A minibinder against an odorant-binding protein

The surface our binder covers is mostly helical, a spread of hydrophobic side chains mixed with charged residues and bordered by loops. It belongs to general odorant-binding protein 19d-like, from Staphylinoidea. The binder has 68 residues, folded as two helices after an acidic leading loop. Everything that follows, structures and outcomes alike, comes from a structure prediction model, and real binding may differ.

Here is the target: MHYFTFVYVLVIATLASVQAEDNKVSKEKLREAAMIIVNDCKEKEGASDEDIAALKEHKLPKSEKGLCMIQCLYNTIKIMKDGKFNKAGAIEVSSQALKGDEAKLTKMKEVMNECEKEIGETTGCQVAKLITECIAKHGKEFGITIPHMKSM

And here is the starting binder: DDDGGDGGDFIEYLFELLEAYLEKKFEEAKALAKIIKNSPDPEEKKEAMKKLEKNAKELKVLFEALLQ

This is the structural model for those sequences.
Amino acid sequence: MHYFTFVYVLVIATLASVQAEDNKVSKEKLREAAMIIVNDCKEKEGASDEDIAALKEHKLPKSEKGLCMIQCLYNTIKIMKDGKFNKAGAIEVSSQALKGDEAKLTKMKEVMNECEKEIGETTGCQVAKLITECIAKHGKEFGITIPHMKSM
Amino acid sequence: DDDGGDGGDFIEYLFELLEAYLEKKFEEAKALAKIIKNSPDPEEKKEAMKKLEKNAKELKVLFEALLQ
């Protein structure tokens, strides 16, 4: 829809103007936007409040629909594509998160290479669990500290 | 010593990745908006609009958060 695209472009120009003057996108506002995405994925996949509570406690949801919610999040940030692990996307988003730390980025790339080997072409919501466990395992092995998103 | 070792530790990193992804999209949008506003080349403007449209969902979410 051309008019929806035009409206969003105008919104973006407004946001850029606000950012240039006074309101920059703060960490807090990025977190709020991230939570909107999480809630959208919750509703889209039919995940439960218990699945959300698991995330807030820094745990992987155990339910199938909770894992589908994680797959939805991984698709959004390109860690998954077409139901499969997407190494290139995982490296790109991790690059952005680790910018300025080339040593950690190099190790993260090695982690993603190992996870591509272990996960291969497996598909489905269960892959979200495989990705999460694989990155945590090899991240620890390569000495990458996993940052916390502690509640306020 | 281990950070927990069960995969749950990465979920904490997931929020950092979501934030990093959104920040990148916002910075890209600012650069593209400048092209749309200032470029004398209609084809460059058209391409910038196309790139913004590709990320419309992420930008909508950012806009909603900024208005809260």
């Amino acid at each position: 829809m051309h008019y929806f695209t035009f409206v969003y472009v105008l919104v973006i120009a407004t946001l850029a103007s606000v950012q240039a003057e006074d309101n920059k996108v703060s960490k807090e506002k990025l977190r709020e936007a991230a939570m909107i995405i999480v809630n959208d994925c919750k509703e889209k996949e039919g995940a439960s409040d218990e699945d959300i509570a698991a995330l807030k406690e820094h745990k992987l949801p155990k339910s199938e629909k909770g894992l589908c919610m994680i797959q939805c999040l991984y698709n959004t940030i390109k860690i998954m594509k077409d139901g499969k692990f997407n190494k290139a996307g995982a490296i790109e988003v991790s690059s952005q998160a680790l910018k300025g730390d080339e040593a950690k980025l190099t190790k993260m790339k090695e982690v993603m290479n190992e996870c591509e080997k272990e996960i291969g072409e497996t598909t489905g919501c269960q892959v979200a669990k495989l990705i999460t466990e694989c990155i945590a395992k090899h991240g620890k092995e390569f000495g990458i500290t996993i940052p916390h998103m502690k509640s306020m | 010593d281990d950070d927990g070792g069960d995969g749950g530790d990465f979920i904490e990193y997931l929020f950092e990745l979501l934030e990093a992804y959104l920040e990148k999209k916002f910075e890209e949008a600012k650069a593209l908006a400048k092209i749309i506003k200032n470029s004398p080349d209609p084809e460059e403007k058209k391409e910038a609009m196309k790139k913004l449209e590709k990320n419309a969902k992420e930008l909508k979410v950012l806009f909603e958060a900024l208005l809260q």

The binder's first helix runs from target residues L55 and T132, past A34 and I77, toward Q96. Its second helix lies along the target's N-terminal helix and ends beside target K29. Each step makes one or more mutations in the binder and is compared with the parent sequence, meaning the best design so far.

Step 1. We make G5V, K24L, E28Q and A65V, and predicted affinity is higher. In the first helix, L24 gives up the lysine's salt bridge to target E92 but rests against both E92 and Q96. In the second, V65 loses a backbone hydrogen bond to target K29 while fitting against K29, E32 and A33. Q28 only grazes target E92, and V5, in the loop, has no lasting partner. Added nonpolar contact may outweigh the lost polar bonds, though no single mutation can take the credit. All four go forward in the new parent sequence.

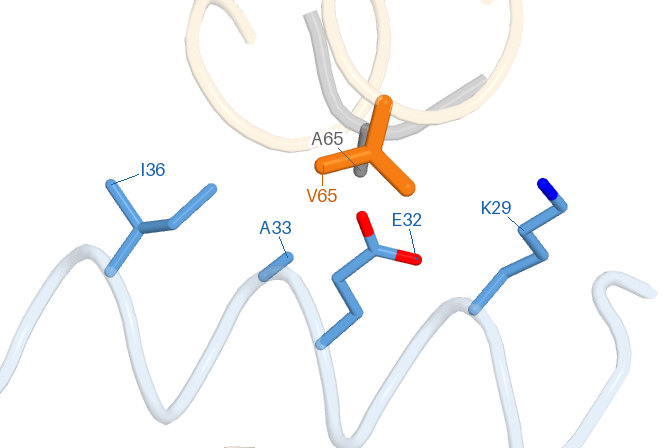
A65V beside target K29, E32, A33 and I36, with the old side chain in gray, the new one in orange and target residues in blue. Throughout, dashed lines are the polar contacts of just the one model drawn; the text follows the consensus of the predictions, so the two can differ.

Step 2. Together, F10V, Y21W, L24R and K30Q are predicted to weaken binding. The smaller V10, at the start of the first helix, no longer reaches target I135, and W21 trades target K78 for T76. Q30 loses the lysine's hydrogen bond to the backbone of target N23. R24 restores the salt bridge with target E92, but that does not rescue the set. We keep the parent sequence.

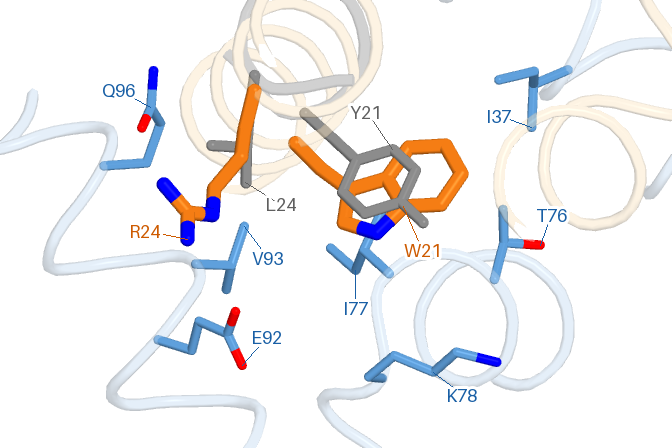
Y21W and L24R, with target residues including I77, K78, E92, V93 and Q96.

Step 3. With L22I alone, predicted affinity is much lower. This mid-helix leucine sits against target A33 and I37. Isoleucine keeps both and adds L30 and A34, which looks like a gain. Nearby, however, binder L14 and L18 lose target L73, and binder F15 loses V38. Branching close to the backbone may alter how the helix seats, costing its neighbours their contacts. Leucine stays.

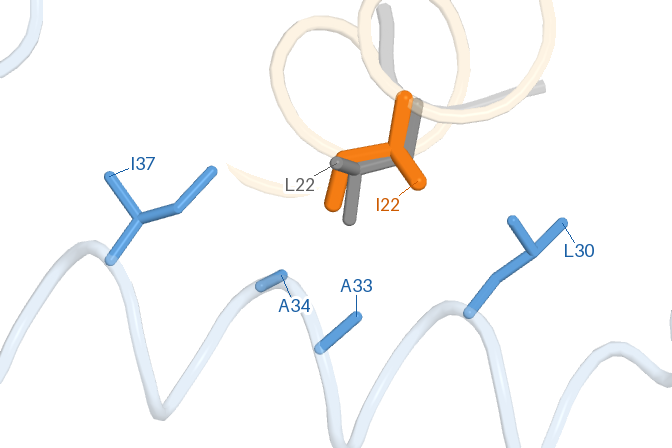
L22I among target L30, A33, A34 and I37.

Step 4. Y21L is predicted to weaken binding sharply. The tyrosine spans target I77, K78 and V93, whereas leucine reaches only I77. The binder shifts, and its L24 comes away from target E92. A broad ring probably bridges this patch in a way that a shorter aliphatic side chain cannot, so we retain tyrosine.

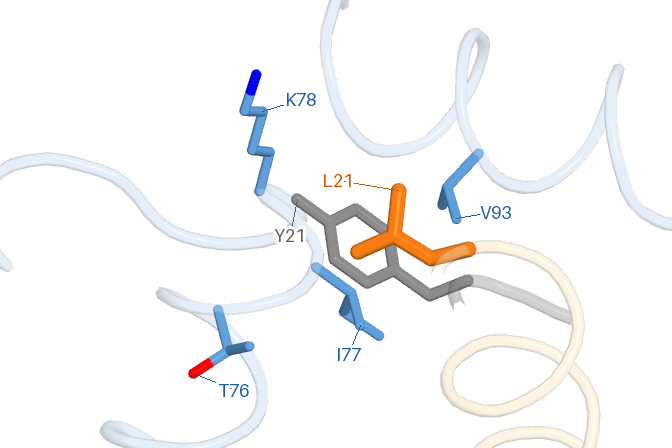
Y21L near target T76, I77, K78 and V93.

Step 5. Next come F15Q, E19D, E58D and V65L, and predicted affinity is far lower. F15 lies against target M35 and V38, and the polar glutamine leaves them for L30 and R31. D19 loses the salt bridge to target R31, although D58, in the second helix, gains one with K78. As the binder moves, L65 ends up by target D40, away from the valine's partners. The losses at 15 and 19 are plausible causes, but this step cannot separate them. The set is dropped.

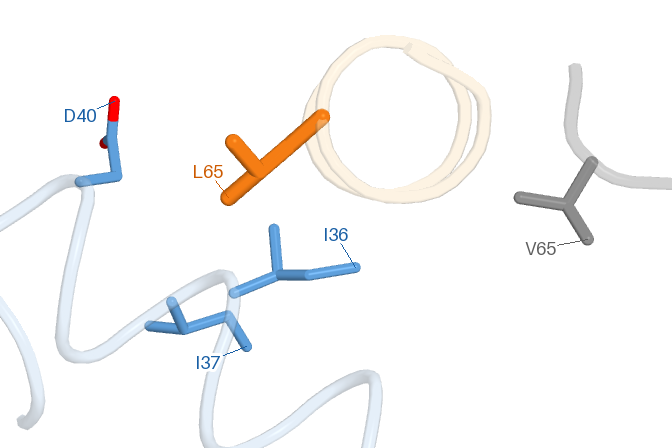
V65L with target I36, I37 and D40, the old binder laid onto the new pose.

Step 6. The combination D9E, Y21I, A56V and L62G is predicted to weaken binding greatly. I21 holds target I77 and V93 but misses K78. Glycine at 62 removes a side chain that nestles among target V25, L30 and A33, and it may also loosen the second helix. E9 loses target I146, V56 loses target I12, and the binder shifts. With hydrophobic contact lost on both helices, the parent sequence stands.

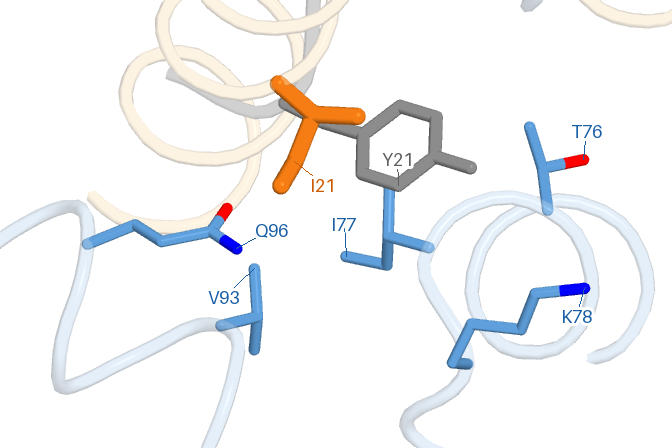
Y21I with target T76, I77, K78, V93 and Q96.

Step 7. For F15R on its own, predicted affinity is lower. The ring's contacts with target M35 and V38 disappear, and the arginine lies next to target R31, positive charge against positive charge. The binder also moves. Like glutamine before it, arginine leaves the nonpolar patch, which suggests that this position needs a hydrophobic side chain. We keep F15.

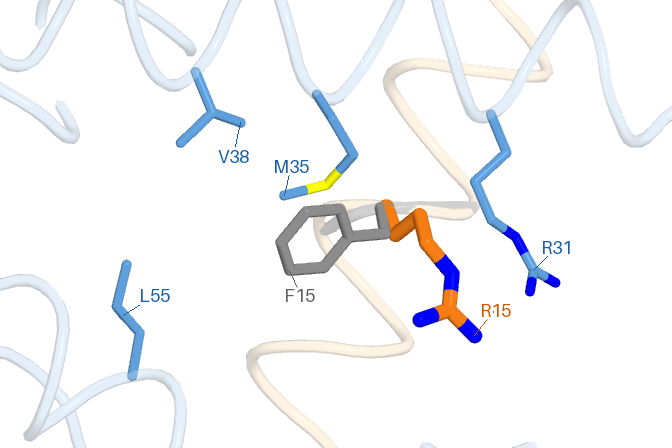
F15R near target R31, M35, V38 and L55.

Step 8. D6H leaves predicted affinity about the same. The aspartate, in the leading loop, only brushes target A136, and histidine finds no stable partner. Binder F10 loses target A136 and binder I11 loses T132, at no evident cost. Position 6 seems to contribute little here, and the mutation is not carried forward.

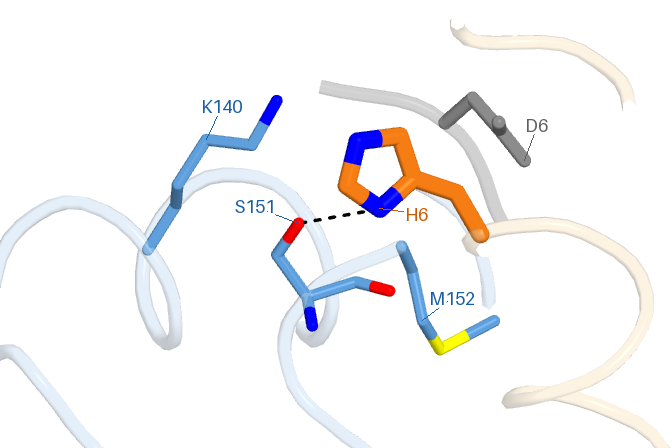
D6H with target K140, S151 and M152, the old binder laid onto the new pose.

Step 9. When we combine D9G, F26L, L52I and V65M, predicted affinity is much lower. G9 loses target I146, and M65 keeps target E32 and A33 but lets go of K29. L26 still meets target V25, while I52, in the second helix, settles against target V9 and A13. Binder L14 and L18 both lose target L73. These modest changes do not clearly explain so large a drop, and we discard the set.

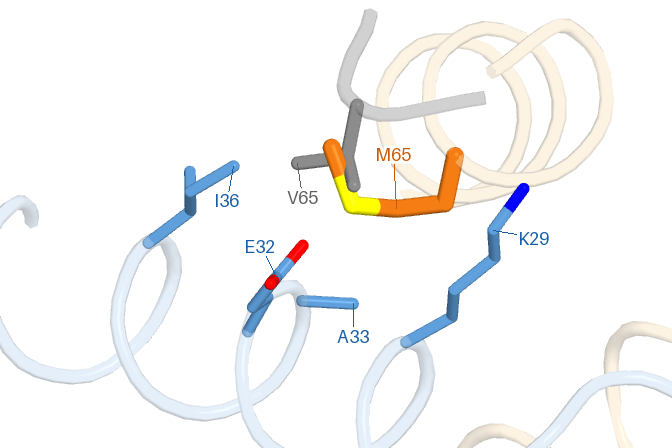
V65M beside target K29, E32, A33 and I36.

Step 10. D3E, D6F, L18I and K60Q make little difference to predicted binding. I18, in the middle of the first helix, keeps target A34 and I77 but loses L73. In the loop, F6 gains contact with target T132 and A136, while E3 remains free. Q60 moves from target Y8 to target F6. Gains and losses may cancel, and the parent sequence is unchanged.

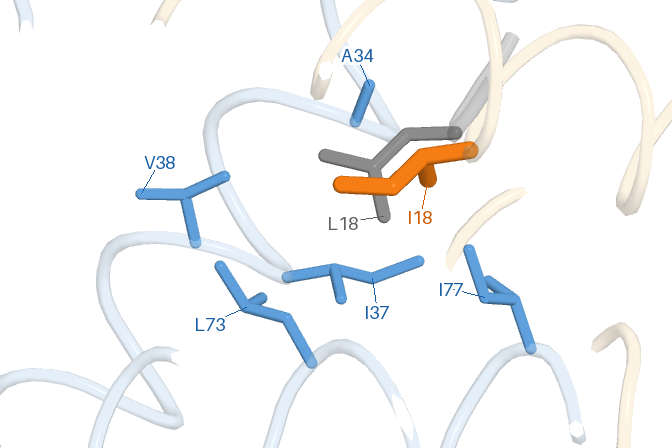
L18I among target A34, I37, V38, L73 and I77.

Step 11. F26W is predicted to weaken binding. Phenylalanine sits against target V25, and tryptophan keeps that contact while also reaching target A16. Since no contact is lost, the contacts do not account for the result. The larger ring may simply fit less comfortably. F26 stays.

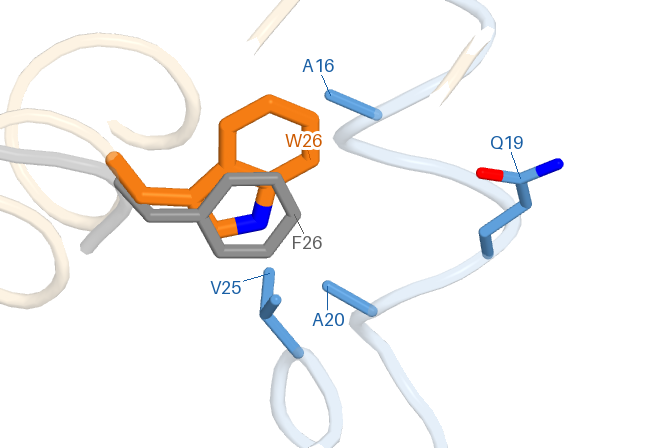
F26W near target A16, Q19, A20 and V25.

Step 12. Predicted affinity is far lower with L14F, A20G, L62I and F63W. F14 keeps target L73 and Y74 but swaps L55 for I77, and the binder shifts. G20 loses the alanine's contact with target Q96 and A97. In the second helix, I62 gives up target V25 and L30 while gaining I37, and W63 loses the phenylalanine's hold on target I12 and L15. Larger rings, it seems, do not guarantee a better fit. None of these is kept.

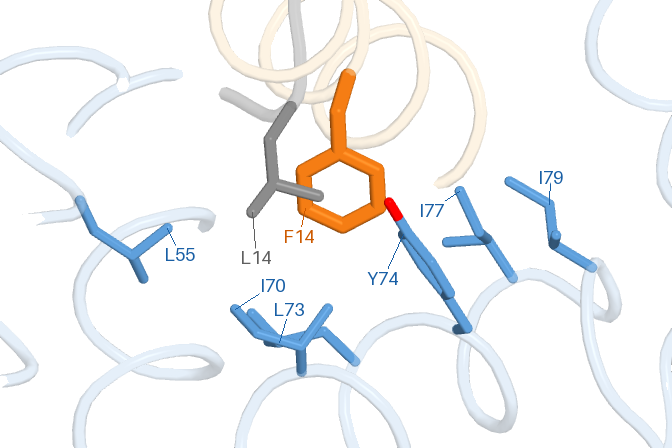
L14F with target residues including L55, L73, Y74 and I77.

Step 13. The single mutation L18V is predicted to strengthen binding. Valine keeps target A34 and I77 and exchanges L73 for I37. The binder shifts: its G8 makes a backbone hydrogen bond to target H58, and its F10 leaves target I135 and A136 while bonding backbone to backbone with L55. Isoleucine at 18 also loses L73, amid other mutations and with no net benefit, so the valine's smaller size may be what lets the helix settle differently. This becomes the parent sequence.

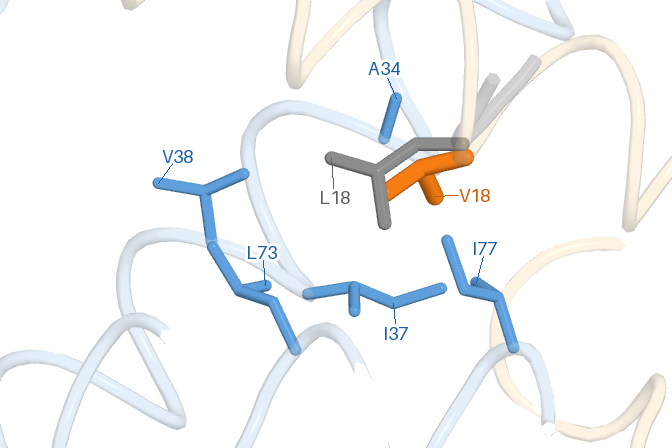
L18V among target A34, I37, V38, L73 and I77.

Step 14. With E19D, predicted affinity is much lower. Glutamate lies against target L30 and R31 and forms a salt bridge with R31, while aspartate keeps only L30. The binder shifts, and its F10 loses the new backbone bond to target L55. The charge is unchanged, so the likely problem is reach, as aspartate is one carbon shorter and also misses R31 in step 5. We keep glutamate.

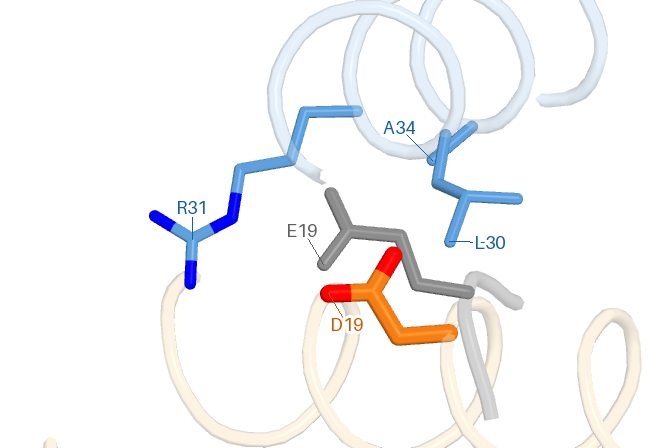
E19D beside target L30, R31 and A34.

Step 15. L14F, Y21L, L22H and L24G together are predicted to weaken binding severely. In the parent sequence, these first-helix positions meet target residues including L55, I77, I37 and Q96. The mutant cannot be placed reliably on the target, so we have no new contacts to read. Y21L is costly even alone, and a polar histidine and a flexible glycine may add to the damage. We set all four aside.

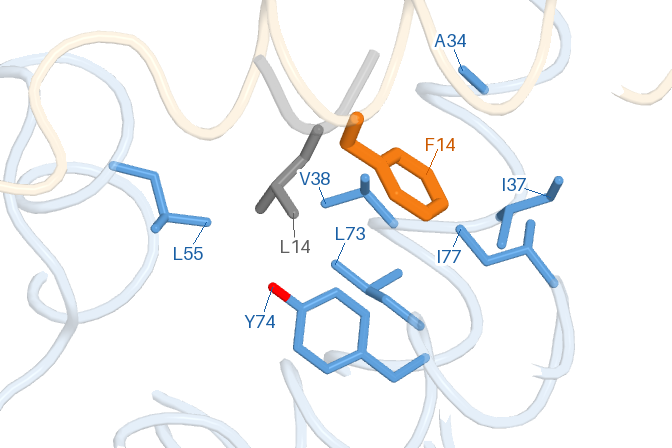
L14F with target residues including L55, L73, Y74 and I77.

Step 16. After K30Q, predicted affinity is essentially unchanged. The lysine touches target V18 and hydrogen-bonds to the backbone of target N23, which glutamine only skims. Meanwhile, binder E27 gains a hydrogen bond to target Q96 and a salt bridge with K99, perhaps in compensation. The lysine's bond appears dispensable, but with nothing gained we keep the parent sequence.

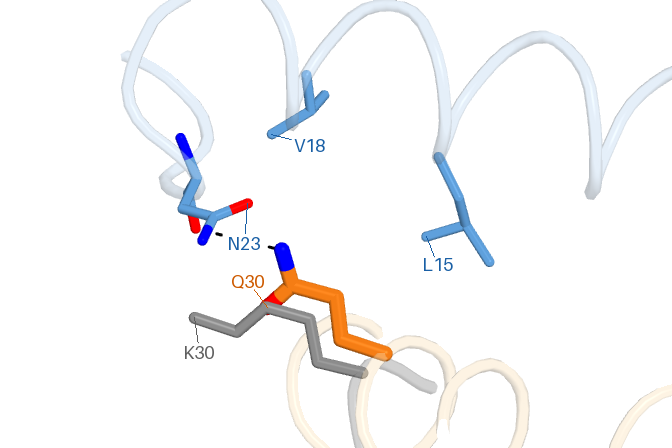
K30Q near target L15, V18 and N23.

The best design overall comes from step 13 and carries G5V, L18V, K24L, E28Q and A65V. Its interface is modelled with confidence, and its predicted affinity is much higher than that of the starting binder.

Here is its sequence: DDDGVDGGDFIEYLFELVEAYLELKFEQAKALAKIIKNSPDPEEKKEAMKKLEKNAKELKVLFEVLLQ

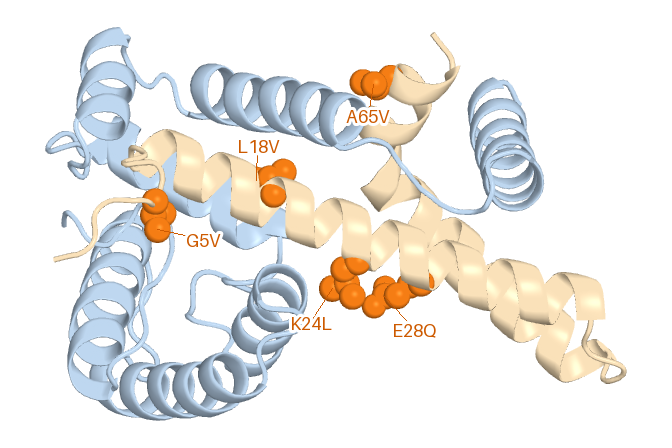
The final complex, with the target in pale blue, the binder in pale orange and side chains that differ from the start as orange spheres.

So what does this target want? The predictions favor a closely fitted hydrophobic face on the binder's first helix. That means phenylalanine at 15 against target M35 and V38, a small valine at 18 between target A34, I37 and I77, tyrosine at 21 across target I77, K78 and V93, and leucine at 22 against target A33 and I37. Beside that face, they favor glutamate at 19, long enough to pair with target R31.

Binder F10, L14, L24, L62 and V65 provide further nonpolar contact in the favored design, though these positions change only alongside others, so their individual worth is less certain. Positions 6 and 30 appear tolerant. The predictions argue against positive charge at 15, a shorter acid at 19, an aliphatic replacement at 21, isoleucine at 22 and tryptophan at 26. On this surface, they reward a side chain's shape and reach more than added bulk.